User: The target is a DUF4911 domain-containing protein from Desulfurobacteriaceae.

Target sequence: MKKAIMKGRNLLCKVDVKDIAFLNAIFEWYHEVATVRTKDRKEGLIELWIAPTFYEDALKAIDYLKSGGFVKKFEIVKEVGDDWHKE

Starting nanobody, numbered sequentially along the chain: QVQLVESGGGMVQPGGSLRLSCAASGFTFSSYDMSWVRRAPGKGPEWVSYIFSGGNRTLYADSVKGRFTISRDNAKNTLYLQMNSLKPEDTALYYCARIDFLRGLKEYWGQGTQVTVSS

Backbone model:
Amino acid sequence: MKKAIMKGRNLLCKVDVKDIAFLNAIFEWYHEVATVRTKDRKEGLIELWIAPTFYEDALKAIDYLKSGGFVKKFEIVKEVGDDWHKE
Amino acid sequence: QVQLVESGGGMVQPGGSLRLSCAASGFTFSSYDMSWVRRAPGKGPEWVSYIFSGGNRTLYADSVKGRFTISRDNAKNTLYLQMNSLKPEDTALYYCARIDFLRGLKEYWGQGTQVTVSS
């Protein structure tokens, strides 16, 4: 059984479908902050897997993306509690 | 002192072209992503185009794809936007923005350059 690594925070988010390509491109470039995983492209559902040391930075970046007009919608639906267990 | 100064706006007829320039100073231009953002009267900001610092990768809003081309000249500290096939809906104040993704703020915009497309 090996539970030695703290995982980052995983957020289920709702975004505008037209913004998914942009968000993928940004986080592919800035992958040390977070990883985007598209869960349902037609419904605009993505997961944002945020590195632990960048959680507050990622929240600020979401606010920046919204206020700056880079995305039309970015709603945090819930935190997805899939802590790395343990095995 | 970080400064961004946009220029090249003006009045043109539909179908016309303009080339916008943004002169950057006070920071290491080549180290930052840059973007063109526009604000039409009575509307919030709308990003137009984005260019990454470390590569030749560019992104465009759907409304301008195929008509606008973003580029940068790191030796001249200048960002450009070539705007072709202009439409009345492109009428807006166009801003150059230095992107600081990790701080989550658009810290530095210029004063903007007006583009007006009308017959």

Every verdict on binding rests on a predicted interface, so structures and outcomes alike are computed, not measured.

What do S35I in CDR1 and L59F in CDR2 do together?

Expert: This mutant is disfavored by the calculation. In the starting binder, Ser35 lies against target Phe70, and Leu59 against target Phe22 and Ala25. The mutant cannot be placed reliably, so its contacts are unknown. The larger side chains may crowd these spots, though either edit could be responsible.

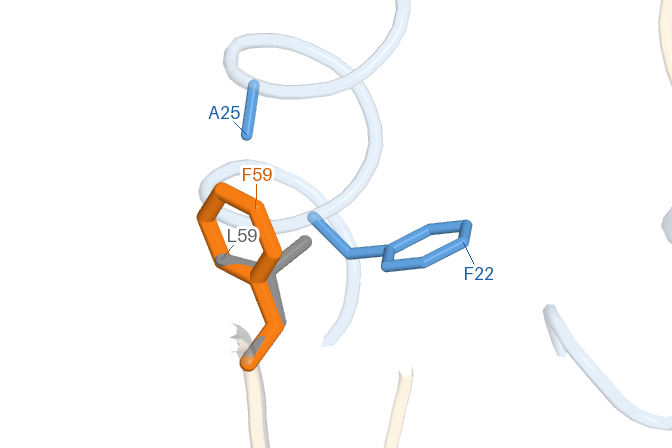
L59F is overlaid on the earlier pose near target Phe22 and Ala25, with the old side chain gray, the new one orange and target residues blue. Only one of the repeated predictions is pictured each time, with dashes for its possible hydrogen bonds; a bond that most other predictions lack is treated as absent in the text.

User: What about Y50D in CDR2?

Expert: Predicted affinity decreases. Binder Tyr50 covers a hydrophobic patch made of target Phe22, Ile26 and Phe70, and no dependable pose emerges with aspartate. A short, charged side chain is probably a poor substitute for a ring on that surface.

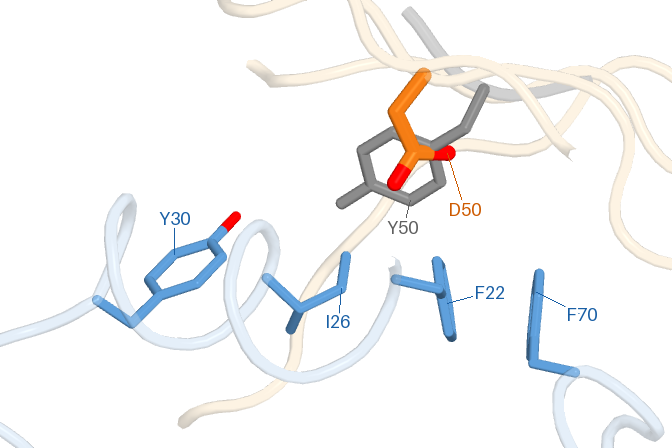
Y50D is shown with target Phe22, Ile26, Tyr30 and Phe70.

User: And D33F in CDR1?

Expert: It comes out behind the starting design in the prediction. Binder Asp33 hydrogen-bonds to target Tyr30. The mutant's placement is uncertain, but a phenylalanine side chain cannot make that bond, which may explain the loss.

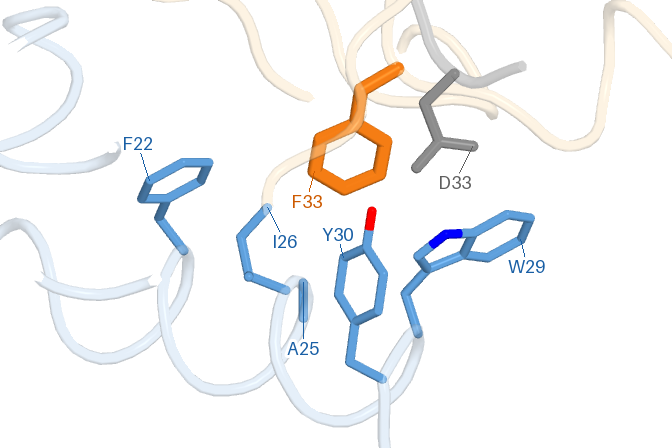
D33F appears among target Phe22, Ala25, Ile26, Trp29 and Tyr30.

User: How do S31E, S53P, I99T and K106I fare, spread over all three CDRs?

Expert: They underperform in silico. In CDR3, Ile99 meets target Tyr64 and Phe70, and Lys106 also reaches that tyrosine. Binder Ser53 only grazes target Trp29, and binder Ser31 has no stable partner. Threonine may be too polar for its aromatic neighbors, or proline may distort CDR2, but without a trustworthy pose the cause stays open.

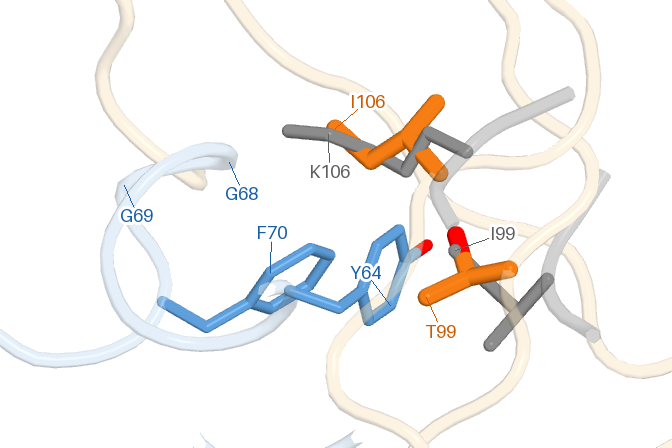
K106I and I99T are overlaid on the earlier pose beside target Tyr64, Gly68, Gly69 and Phe70.

User: What happens with F101G and L105A in CDR3?

Expert: Predicted affinity decreases sharply. Binder Phe101 nestles among target Ile26, Phe27, Tyr30 and Ala61, whereas binder Leu105 just brushes target Tyr64. The new contacts are unresolved. Glycine plausibly empties a hydrophobic site and loosens the loop, although the edits are not tested separately.

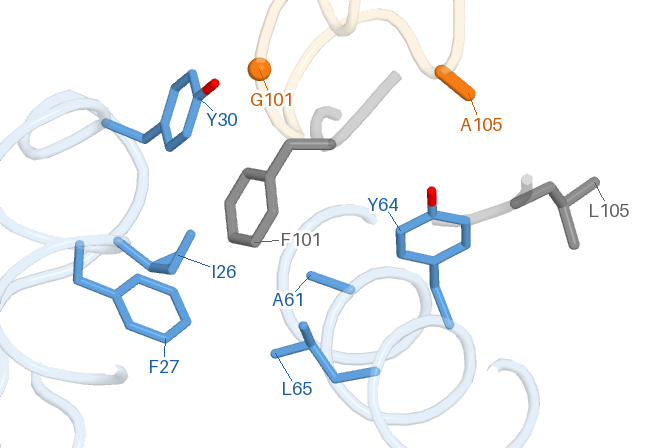
F101G and L105A are shown with target Ile26, Phe27, Tyr30, Ala61, Tyr64 and Leu65.

User: And L102K, in the same loop?

Expert: This edit is favored by the calculation and is carried forward. Binder Leu102 touches target Val33. Lysine keeps that contact, adds target Tyr30 and Phe54, and forms a salt bridge with target Glu32. It seems to suit this site by offering a nonpolar stem with a positive tip. Framework Trp109 also gains contact with target Gly68.

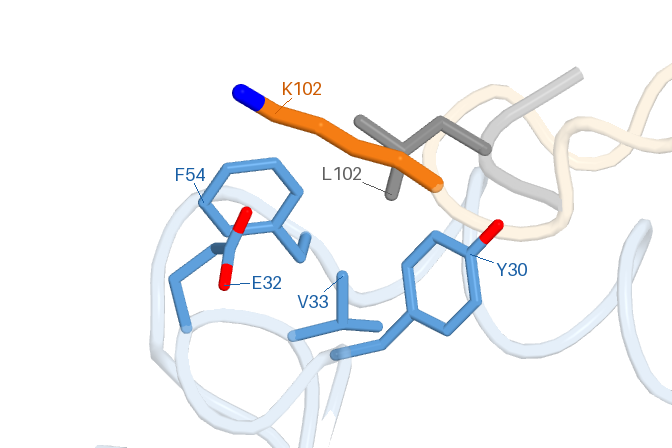
L102K is drawn beside target Tyr30, Glu32, Val33 and Phe54.

User: With Lys102 in the binder, what does Y50I do?

Expert: It is predicted to be very harmful. Binder Tyr50 rests on target Phe22, Ile26 and Phe70, while the isoleucine mutant has no convincing pose. Hydrophobicity alone appears insufficient, and the ring's reach and flat face may matter.

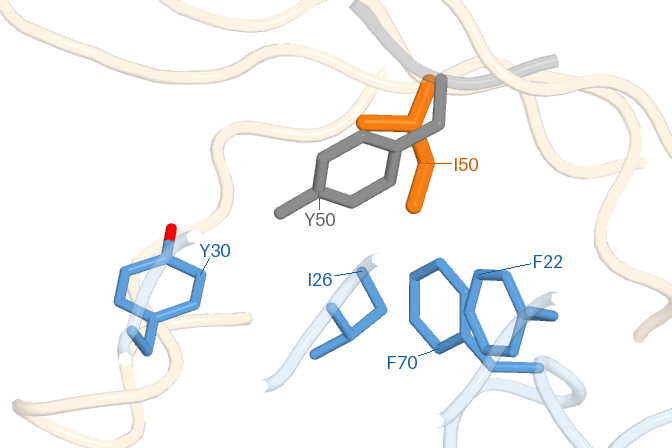
Y50I appears with target Phe22, Ile26, Tyr30 and Phe70.

User: How about S35E?

Expert: It comes out far behind the best design so far in the prediction. Binder Ser35 sits against target Phe70. Where glutamate would settle is unclear, but it would probably force both bulk and charge into a tight, nonpolar space.

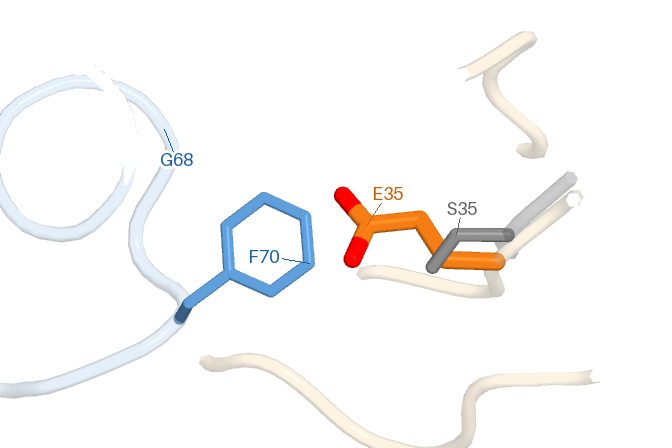
S35E is shown near target Gly68 and Phe70.

User: What if S35M is paired with Y50L?

Expert: The calculation strongly disfavors the pair. Both original residues touch target Phe70, and binder Tyr50 also meets target Phe22 and Ile26. No reliable arrangement is found for the mutant. Neither edit is isolated, but the result fits a preference for a small residue at 35 and tyrosine at 50.

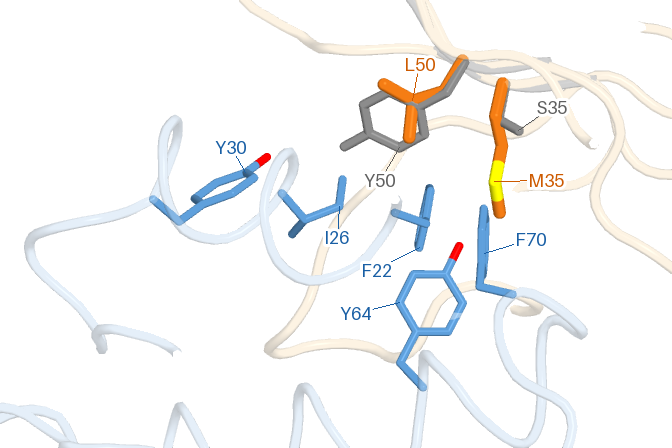
Y50L and S35M are overlaid on the earlier pose with target Phe22, Ile26, Tyr30, Tyr64 and Phe70.

User: What comes of D33I, R57M, R98W and F101Y?

Expert: Predicted affinity decreases by a wide margin. In the best design so far, Asp33 hydrogen-bonds to target Trp29 and Tyr30, and CDR2 Arg57 forms a salt bridge with target Glu28. Binder Arg98 skims target Tyr64, while Phe101 fills a site that includes target Ile26 and Leu65. The mutant's contacts are unknown, and either lost polar pairings or added CDR3 bulk could be to blame.

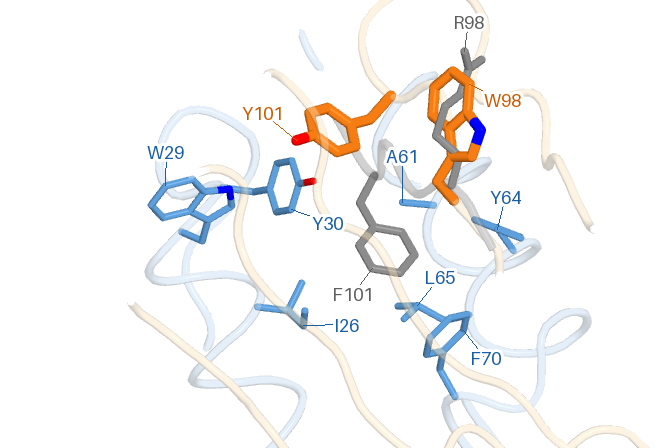
F101Y and R98W are overlaid on the earlier pose among target residues including Ile26, Tyr30, Tyr64 and Leu65.

User: And S53F, I99F, R103Q and E107M?

Expert: This mutant badly underperforms in silico. Binder Ile99 and Glu107 both lean on target Tyr64, the former on target Phe70 too. Binder Ser53 and Arg103 make only glancing contact with target Trp29 and Asp57, respectively. Phenylalanine may be too large at 99, but combined edits and an unsettled pose leave that a guess.

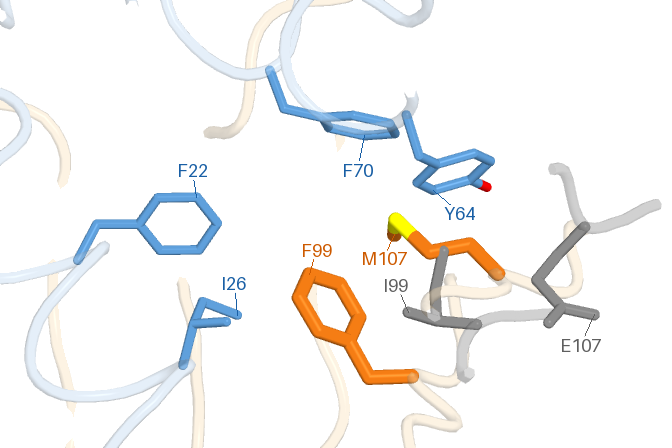
I99F and E107M are drawn with target Phe22, Ile26, Tyr64 and Phe70.

User: What does L59V do alone?

Expert: It is heavily disfavored by the calculation. Binder Leu59 contacts target Phe22 and Ala25, and the valine mutant cannot be positioned with confidence. Valine is shorter and branches closer to the backbone, so it may fail to reach them.

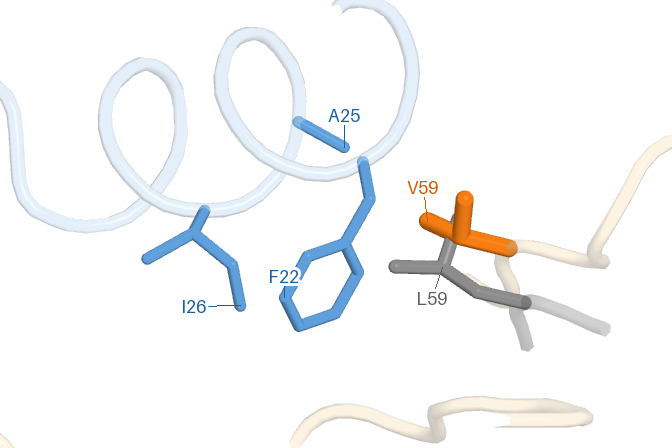
L59V appears beside target Phe22, Ala25 and Ile26.

User: How do F52M in CDR2 and K106L in CDR3 fare?

Expert: Together they are predicted to be very harmful. Binder Phe52 lies against target Ile26 and Trp29, while binder Lys106 has no persistent contact in the best design so far. That points tentatively to the lost ring, though there is no credible new pose to support the idea.

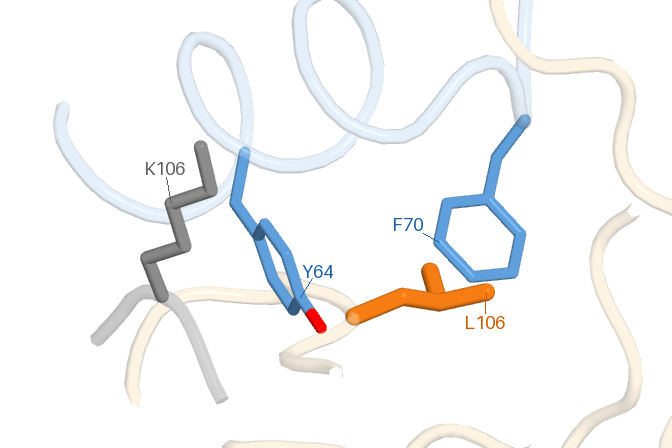
K106L is overlaid on the earlier pose near target Tyr64 and Phe70.

User: What about Y50F, R57Y, K102W and E107L?

Expert: They come out far behind in the prediction. Binder Arg57 and Lys102 form salt bridges with target Glu28 and Glu32, which neutral aromatics cannot replace. Binder Tyr50 also loses its hydroxyl, and Glu107 its charge beside target Tyr64. The new geometry is uncertain, so the missing bridges are only a plausible explanation.

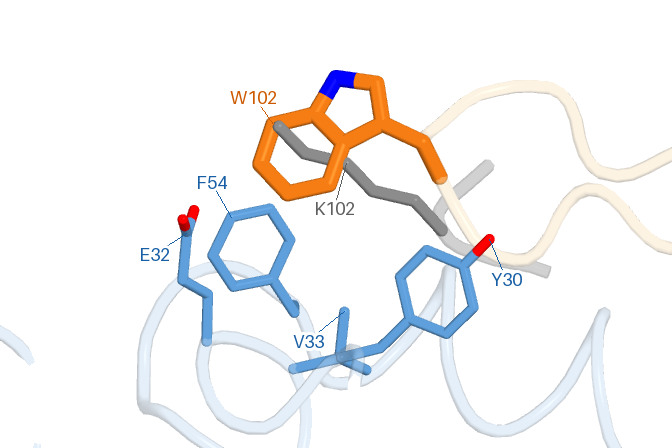
K102W is shown with target Tyr30, Glu32, Val33 and Phe54.

User: What happens with I99V, F101I, G104P and E107S, all in CDR3?

Expert: Predicted affinity increases, making this the best design so far. Binder Gly104 hardly reaches target Asp57, Lys60 and Ala61, but proline sits against them and may also stiffen the loop. Binder Ile101 retains target Ile26, Tyr30 and Leu65 while giving up Ala61, Tyr64 and Phe70. Binder Val99 and Ser107 keep target Tyr64, though the valine no longer meets target Phe70.

Elsewhere, binder Phe52 gains target Tyr30, and binder Lys102 loses target Val33. No single edit can take the credit.

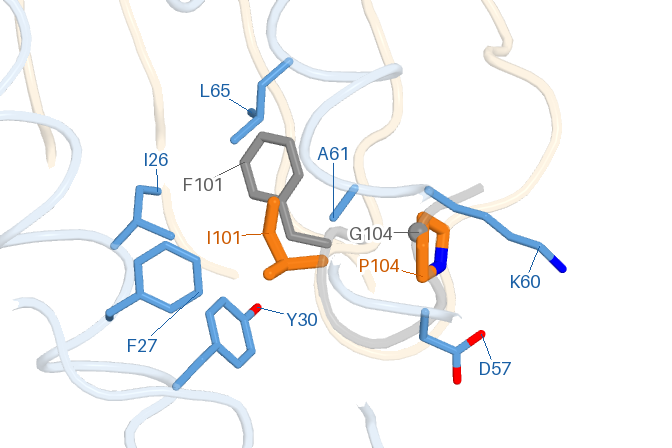
F101I and G104P appear with target Ile26, Phe27, Tyr30, Asp57, Lys60, Ala61 and Leu65.

User: And adding D100A and K106E in that loop?

Expert: The mutant outperforms the best design so far in silico, and both edits are kept. Neither position has a lasting target contact before or after. Framework Trp109 gains a hydrogen bond to target Tyr64, while a backbone hydrogen bond between binder Arg98 and that tyrosine disappears. The contacts do not clearly explain the gain.

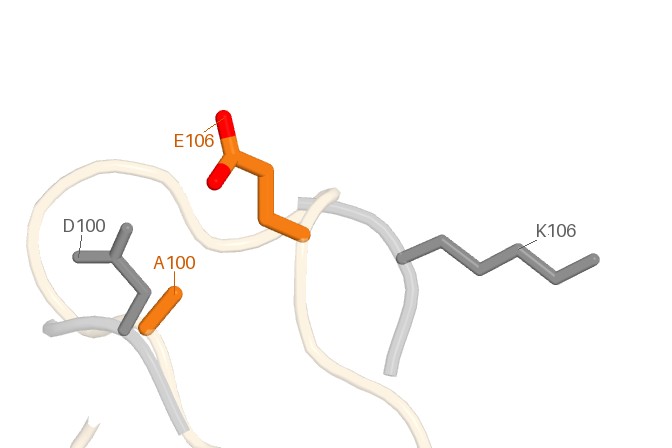
K106E and D100A are shown with the old binder laid onto the new pose and no target residue near enough to draw.

User: Which design is best overall?

Expert: It carries I99V, D100A, F101I, L102K, G104P, K106E and E107S, all in CDR3. It comes out far ahead of the start in the prediction, with moderate confidence in the modelled interface.

Final sequence: QVQLVESGGGMVQPGGSLRLSCAASGFTFSSYDMSWVRRAPGKGPEWVSYIFSGGNRTLYADSVKGRFTISRDNAKNTLYLQMNSLKPEDTALYYCARVAIKRPLESYWGQGTQVTVSS

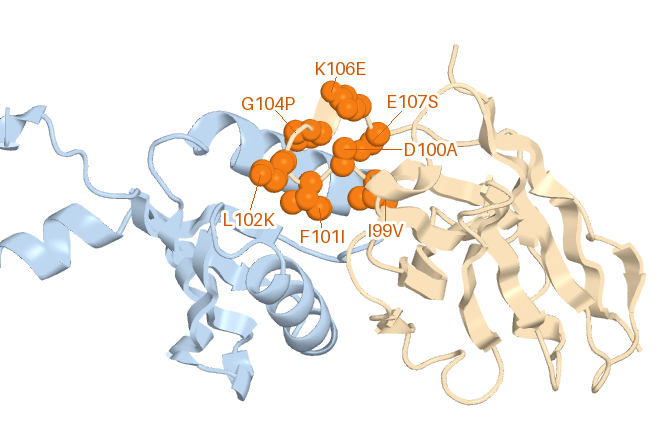
The whole final complex shows the target in pale blue and the binder in pale orange, with side chains changed from the start as orange spheres.

User: What does this target want from a binder?

Expert: The predictions favor a close hydrophobic fit over target Phe22, Ile26 and Phe70, supplied by binder Tyr50, Phe52, Leu59 and the untested framework Trp47, with a small serine at 35. Around it, they favor polar partners: binder Asp33 for target Tyr30, and positive side chains at binder 57 and 102 for target Glu28 and Glu32. Only Lys102 is shown to be a predicted gain on its own.

In CDR3, the predictions favor Val99, Ile101, Pro104 and Ser107 as a set, lying along the target helix that carries Tyr64. They argue against aspartate or isoleucine at binder 50, valine at 59, phenylalanine at 33 and glutamate at 35. Less directly, they also discourage other bulky residues at 35, glycine at 101 and removing the salt bridges.